# Ranking antibody variants against YcnE

The starting design is an antibody Fv that sits across a helical surface and a neighboring strand of YcnE, a putative monooxygenase from Bacillus.

Starting design: VH: QVQLQESGPGLVKPSQTLSLTCSFSGFSFTNAIIRLGWIRQPSGKGLEWLAYIIPSGIKYYNPSLKSRLTISKDTSKNQVSLKITSVTAADTAVYFCARTDFFYIDYWGQGTLVTVSS VL: DIQMTQSTSSLSASVGDRVTITCRASQRIHTGLAWYQQKPGKAVKLLIYYAKYLDSGVPSRFSGSGSGTDYTLTISSLQQEDFATYFCQQDRNDTVTFGQGTKLEIK

Target: MIVLQAYIKVKPEKREEFLSEAQSLVQHSRAEEGNAQYDLFEKVGEENTFVMLEKWKDEAAMKFHNETAHFQGFVAKGKELLSAPLDVVRTELSE

Modelled complex:
Amino acid sequence: MIVLQAYIKVKPEKREEFLSEAQSLVQHSRAEEGNAQYDLFEKVGEENTFVMLEKWKDEAAMKFHNETAHFQGFVAKGKELLSAPLDVVRTELSE
Amino acid sequence: QVQLQESGPGLVKPSQTLSLTCSFSGFSFTNAIIRLGWIRQPSGKGLEWLAYIIPSGIKYYNPSLKSRLTISKDTSKNQVSLKITSVTAADTAVYFCARTDFFYIDYWGQGTLVTVSS
Amino acid sequence: DIQMTQSTSSLSASVGDRVTITCRASQRIHTGLAWYQQKPGKAVKLLIYYAKYLDSGVPSRFSGSGSGTDYTLTISSLQQEDFATYFCQQDRNDTVTFGQGTKLEIK
């Protein structure tokens, strides 16, 4: 089991567009067979700072996800929507 | 500013082990989307990917060369290293350190020439 | 593994010409295709990522297009500083392959 915490900082003027794109990303990512969790959280007290909490069964599931149109489309828009590059923390769980 | 600096032996004799070091600066090697690694180019030839390593220590190797390659990192020194065992003249090339962002290389080192010769 | 083919190894053109460089994948790719520029004695430089997006500071005369197996890099009005070798690249995270390169020579 692989856990990702993707820290996301959004340009204030792009907040609504980001939330719309993120909702689509969450829906499609949860439909992937290898996905165990895909949830977006916003930091209390720090508007436009988010974390995506992701759980993937194995490396093959992550490779499949990275090749999807919904993931690549979201990452490509990051230049326009985000105020900083994504910062991703990876943790591996034995079971 | 992101910087990648290769260091290598210049000349290596056949059958020996080639050792390369990349010193990096301007970023922390903690972000899981970042890969660091090595690409080589023989004179007048194309580019050949060798290996990547990620912050957790997971390693990816070119399958055709995997048995001869070892990539490693030393996070305390901001270094990534590559060893190639049992070198031949075919391993003569310019060796580049590279950093990725997701699916593309956003920074390349200047490259270091390694010649395998008797 | 996915083989990347740049069928043209060398191309000659004049300043001001429109130039197109092609790259073909042996199977469909869904990861972004990247284009790199290499000049003699210089570090390799990223031009295009995800098939069509320009890296920061890349002149707007460069553009990329394509999907599936067929990709192009276009220089709309060639400048003297554009003579270089151009490589395409696919990246599946666990395997990476490059095209053989296309050397652009200015007449």

Numbering runs sequentially along each chain. Binder residues are marked heavy or light, and unmarked residues belong to the target. CDR-H1 lies along the strand at Val88, CDR-H3 covers Phe71 and Val75, and the light chain follows the helical surface from Lys63 to Lys79. All structures here are computed rather than measured, so every effect on binding is a prediction.

## 1. Light p.Gly32Glu

What does glutamate do at this CDR-L1 site? It is predicted to destabilize the complex severely. The glycine only grazes Gln72, and the mutant cannot be placed reliably. Repulsion from nearby Glu67 is one possible cause.

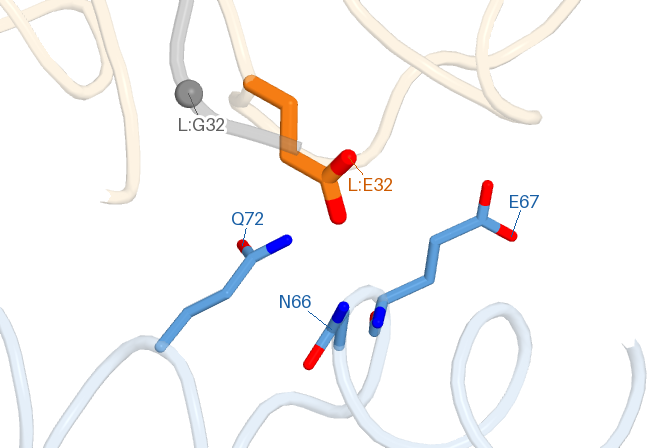
Light p.Gly32Glu overlaid on the earlier pose near Glu67 and Gln72, with the old residue gray, the new orange and the target's blue. Here and below, any dashes link polar atoms that lie close in one sampled model; some don't hold up in repeat predictions, and the text doesn't count them.

## 2. Heavy p.Ser56Arg

How does arginine fare in CDR-H2? A large destabilization is predicted. The serine just brushes Arg90, so the mutation may bring two positive charges together. No dependable binding arrangement emerges.

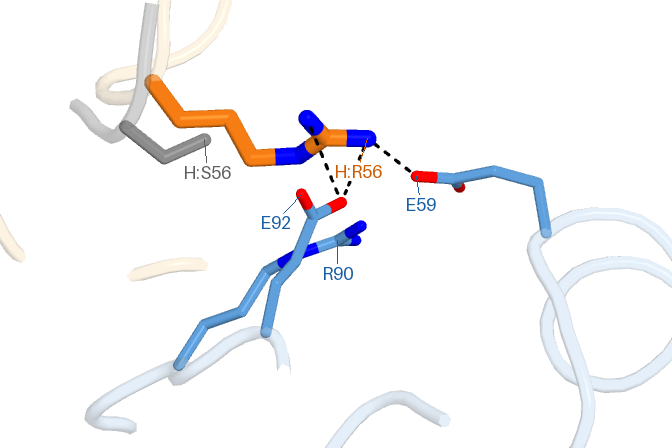
Heavy p.Ser56Arg with target Glu59, Arg90 and Glu92.

## 3. Heavy p.Ala32Ile

What follows when this CDR-H1 alanine becomes isoleucine? The mutation is predicted to destabilize the complex greatly. Alanine rests against Val88 and shares a backbone hydrogen bond with it. The mutant's placement is uncertain, perhaps because a branched side chain crowds that pairing.

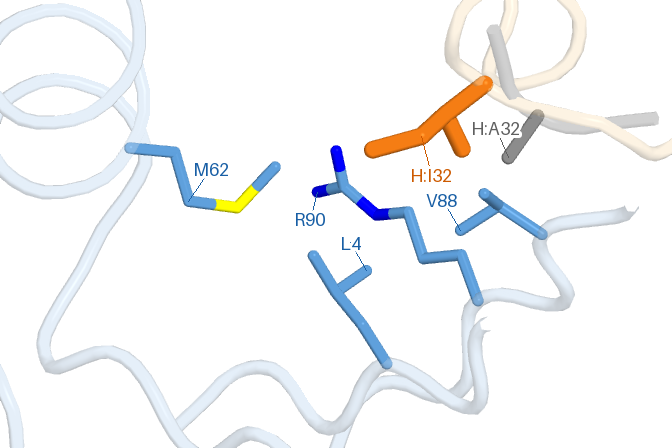
Heavy p.Ala32Ile with target Leu4, Met62, Val88 and Arg90.

## 4. Heavy p.Phe102Met

How does methionine compare with phenylalanine in CDR-H3? Predicted stability is essentially unchanged, and the starting design remains the current lead. The ring touches Phe71, Val75 and Leu86, whereas methionine keeps only Phe71. The contacts do not explain why this costs so little.

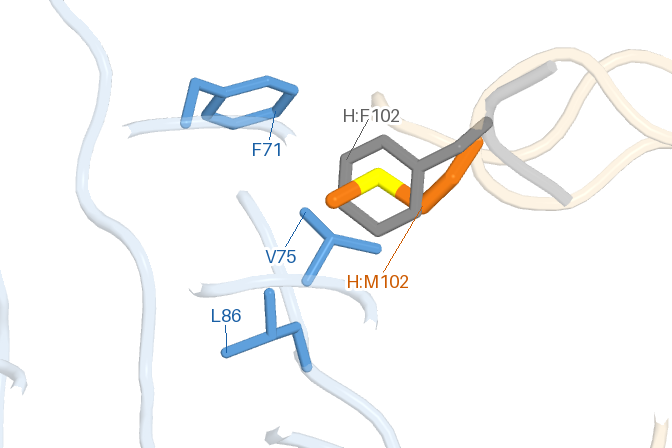
Heavy p.Phe102Met with target Phe71, Val75 and Leu86.

## 5. Heavy p.Asn31Tyr

What is the effect of tyrosine beside the target strand? It is predicted to destabilize the complex sharply. Asparagine hydrogen-bonds to the backbone of Leu86 and Val88 and leans on Asp87. A bulky ring probably cannot reproduce those bonds, and the mutant finds no convincing fit.

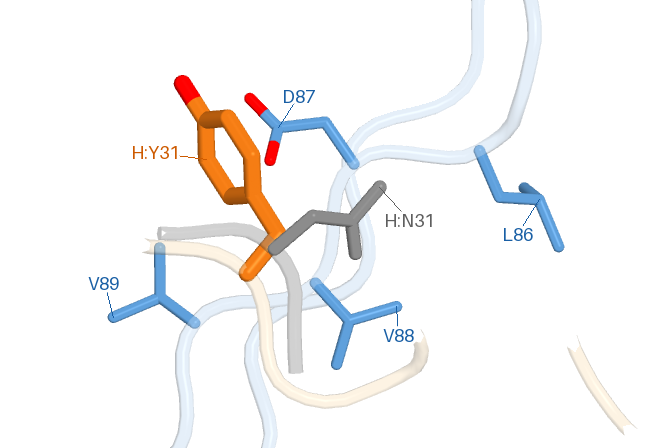
Heavy p.Asn31Tyr overlaid on the earlier pose near target Leu86 to Val89.

## 6. Heavy p.Asn31Arg and light p.His30Tyr

What happens when both CDR1 loops change? The pair is predicted to destabilize the complex greatly, leaving its geometry unresolved. In the current lead, the asparagine bonds to the target backbone, while the histidine touches Glu67 and bonds through its own backbone to Gln72. Either mutation could be responsible.

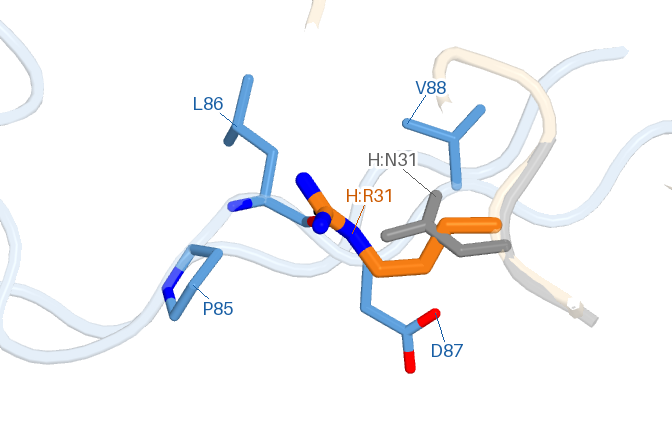
Heavy p.Asn31Arg with target Pro85 to Val88.

## 7. Light p.Tyr53Lys

How does the complex respond to lysine in CDR-L2? Its predicted stability falls steeply. Tyrosine lies against Ala76, a small nonpolar surface that may suit a ring more than a flexible, charged chain. The mutant has no trustworthy pose.

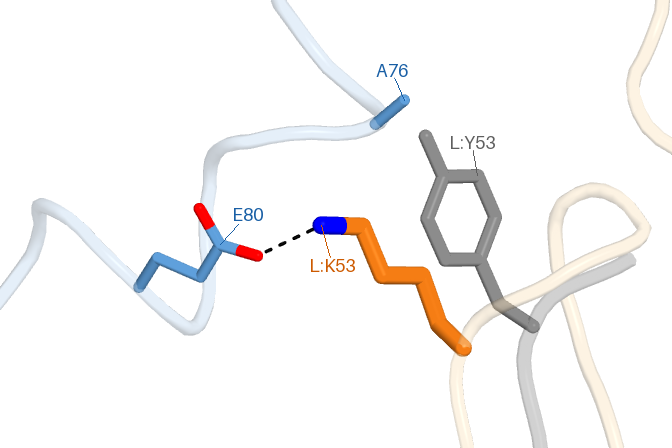
Light p.Tyr53Lys with target Ala76 and Glu80.

## 8. Light p.Thr31Lys and light p.Tyr53Leu

What about leucine there, paired with lysine in CDR-L1? Together they are predicted to destabilize the complex severely. The threonine contacts Glu67 and the tyrosine Ala76, but the new contacts cannot be assigned, nor the two effects separated.

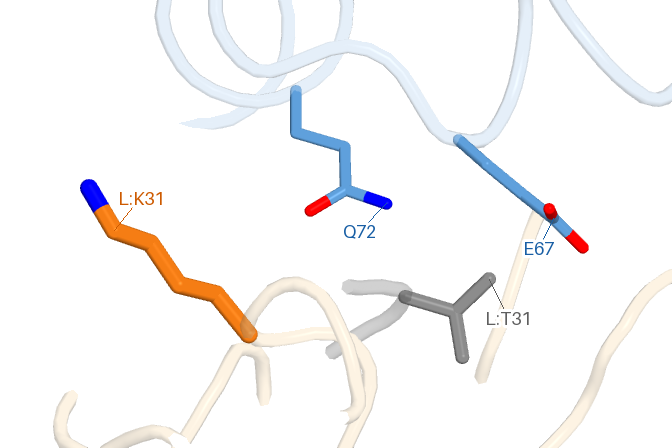
Light p.Thr31Lys overlaid on the earlier pose near target Glu67 and Gln72.

## 9. Light p.Asp94Trp

What comes of trading a CDR-L3 acid for tryptophan? A major destabilization is predicted, with no reliable placement. Aspartate lies against Lys63 and forms a salt bridge with it. Losing that charge pair, adding bulk, or both may account for the result.

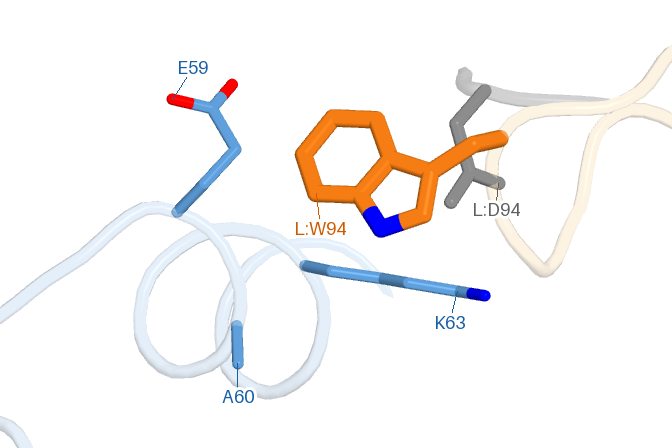
Light p.Asp94Trp overlaid on the earlier pose near target Glu59, Ala60 and Lys63.

## 10. Heavy p.Phe103Asp

What comes of trading a CDR-H3 ring for aspartate? The mutation is predicted to stabilize the complex, and this mutant becomes the current lead. Phenylalanine presses on Asn66 and Phe71, while aspartate scarcely reaches Asn66. Elsewhere, heavy Asp101 gains a salt bridge with Lys79, suggesting an indirect benefit through how the loop settles.

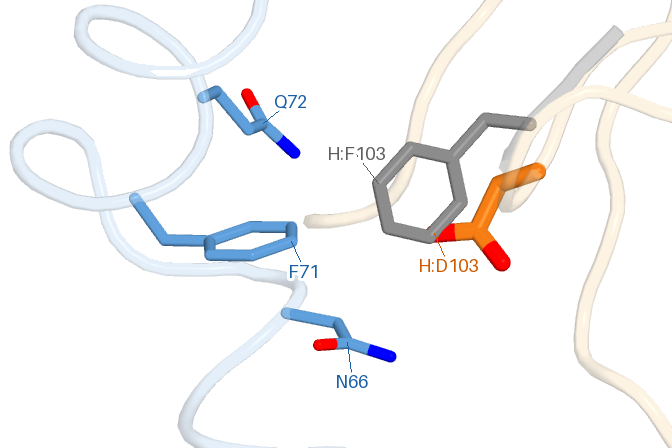
Heavy p.Phe103Asp with target Asn66, Phe71 and Gln72.

## 11. Light p.Tyr50Leu

How does leucine compare with this CDR-L2 tyrosine? It is predicted to destabilize the complex greatly. In the current lead, tyrosine covers Gln72 and Val75; leucine meets Ala76 instead. Heavy Ile33 loses Val88, heavy Phe102 exchanges Leu86 for Asn66, and the Lys79 salt bridge passes from heavy Asp101 to light Asp55. The ring may therefore help position the whole Fv.

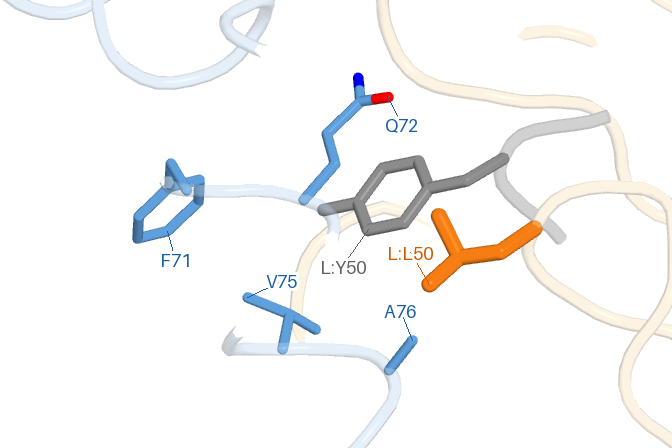
Light p.Tyr50Leu with target Gln72, Val75 and Ala76.

## 12. Heavy p.Asn31Met and light p.Arg92Lys

What do methionine and lysine do together? They are predicted to destabilize the complex sharply, and no clear pose results. Methionine lacks the amide that bonds to Leu86 and Val88, while lysine keeps the charge of an arginine that here only skims Glu67. Chemistry points toward the heavy mutation, but neither is tested alone.

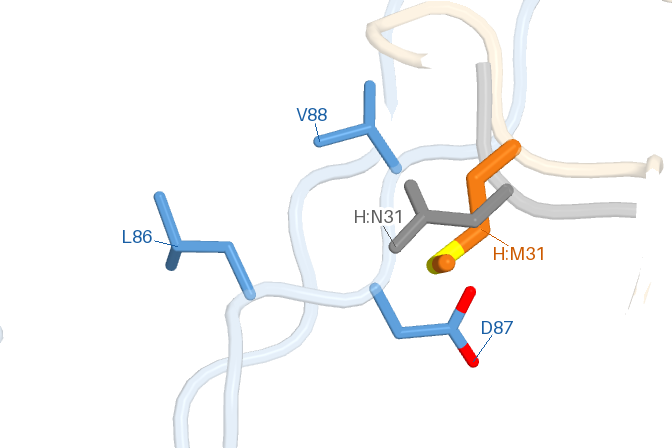
Heavy p.Asn31Met with target Leu86, Asp87 and Val88.

## 13. Heavy p.Asn31Tyr

How does this tyrosine behave with heavy Asp103 present? Severe destabilization is again predicted, without a credible fit. Asparagine makes the same backbone bonds in the current lead, so the earlier explanation probably still applies.

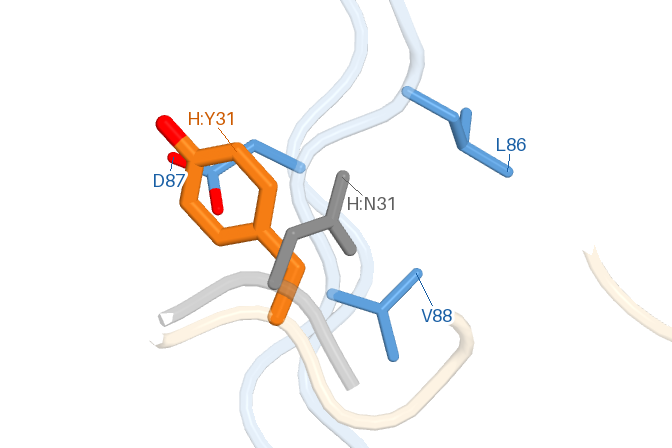
Heavy p.Asn31Tyr with target Leu86, Asp87 and Val88.

## 14. Light p.Tyr50Thr

What does a small polar residue do here? Threonine is predicted to destabilize the complex greatly, and the mutant's orientation is uncertain. Like leucine, it may lack the reach and flat surface that tyrosine lays across Gln72 and Val75.

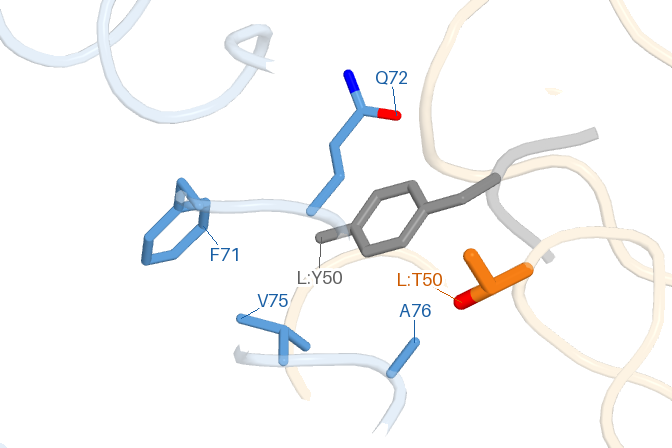
Light p.Tyr50Thr with target Gln72, Val75 and Ala76.

## 15. Light p.Gly32Ile

What does isoleucine do in place of the CDR-L1 glycine? It is predicted to stabilize the complex greatly and joins the current lead. Where glycine hardly meets Gln72, isoleucine nestles against Glu67. Given the glutamate result, the site appears to welcome nonpolar bulk but not negative charge.

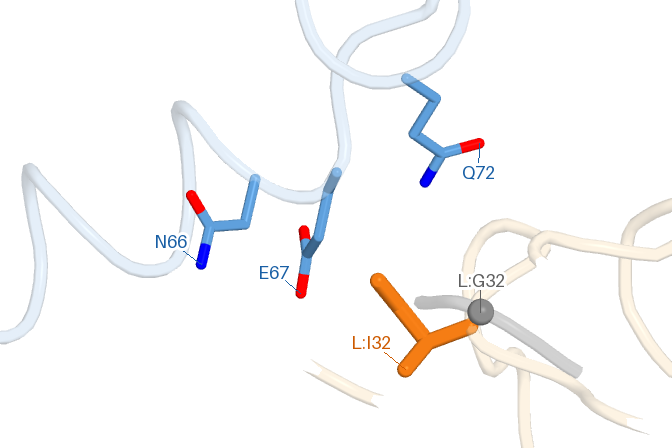
Light p.Gly32Ile with target Asn66, Glu67 and Gln72.

## 16. Heavy p.Asp101Glu and light p.Tyr49Phe

How do two conservative mutations around Lys79 fare? They are predicted to stabilize the complex, and both carry forward. The longer acid retains the Lys79 salt bridge, and the framework ring, minus its hydroxyl, still contacts Ala76 and Lys79. Light Tyr53 gains Gln72 and Gly73, and light Asp55 also pairs with Lys79. These additions may explain the gain, which cannot be credited to either mutation alone.

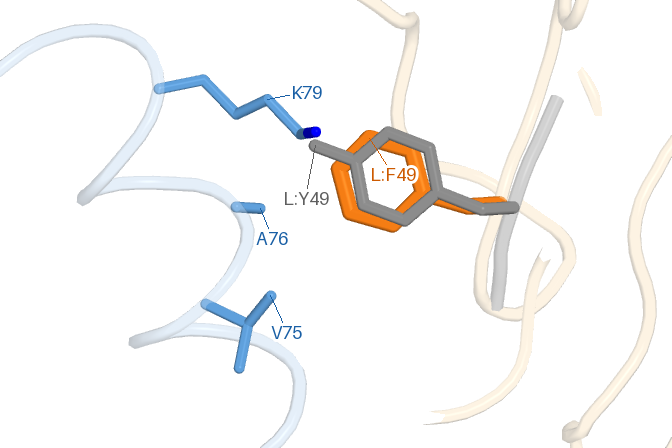
Light p.Tyr49Phe with target Val75, Ala76 and Lys79.

## 17. Heavy p.Ile33Tyr

What follows when this CDR-H1 isoleucine becomes tyrosine? The mutation is predicted to destabilize the complex, so the current lead stands. Both residues touch Val88, but heavy Asn31 loses its Asp87 contact and now rests against Val88 without the hydrogen bond. The larger ring may nudge the loop out of alignment.

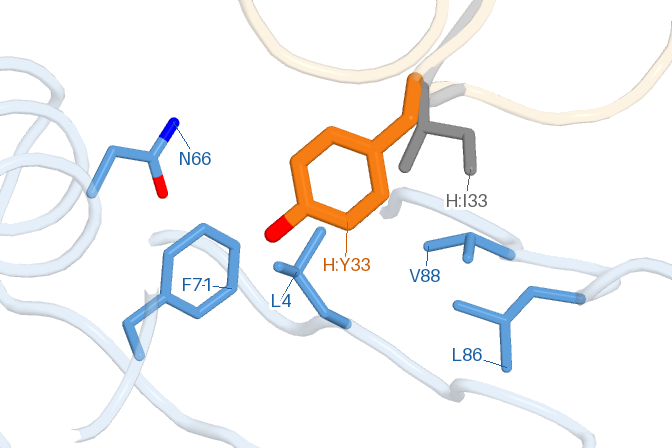
Heavy p.Ile33Tyr with target Phe71, Leu86 and Val88.

## What the predictions favor

The top-ranked design carries heavy p.Asp101Glu and p.Phe103Asp with light p.Gly32Ile and p.Tyr49Phe. Its interface is modeled with confidence, and its complex is predicted to be far more stable than the starting one.

Final design: VH: QVQLQESGPGLVKPSQTLSLTCSFSGFSFTNAIIRLGWIRQPSGKGLEWLAYIIPSGIKYYNPSLKSRLTISKDTSKNQVSLKITSVTAADTAVYFCARTEFDYIDYWGQGTLVTVSS VL: DIQMTQSTSSLSASVGDRVTITCRASQRIHTILAWYQQKPGKAVKLLIFYAKYLDSGVPSRFSGSGSGTDYTLTISSLQQEDFATYFCQQDRNDTVTFGQGTKLEIK

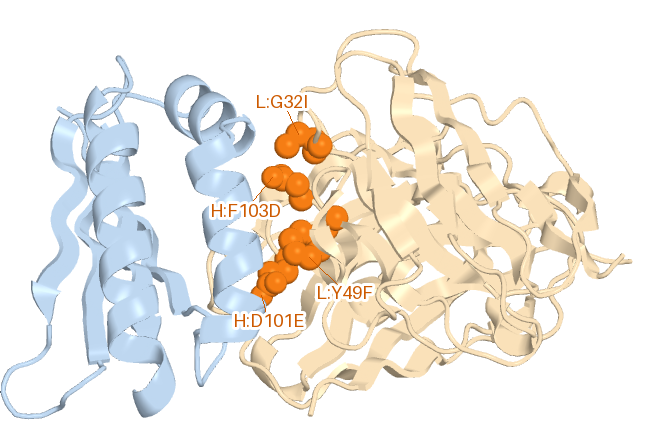
The final complex, with the target pale blue, the binder pale orange and side chains that differ from the start as orange spheres.

Along the target strand, the predictions favor a close-fitting CDR-H1: an amide at heavy Asn31 for backbone hydrogen bonds, a small residue at heavy Ala32 and an aliphatic one at heavy Ile33.

Over the helical surface, they favor rings at light Phe49, Tyr50 and Tyr53, and nonpolar bulk at light Ile32. Heavy position 102 accepts either phenylalanine or methionine against Phe71, while heavy position 103 does better with aspartate than phenylalanine despite less direct contact. Opposite charges complete the modeled interface: heavy Glu101 and light Asp55 meet Lys79, light Asp94 meets Lys63, and light Arg92 meets Glu67.

The predictions argue against enlarging the CDR-H1 contact residues, removing the CDR-L2 rings, replacing light Asp94 with a bulky aromatic, or placing like charges beside Glu67 or Arg90.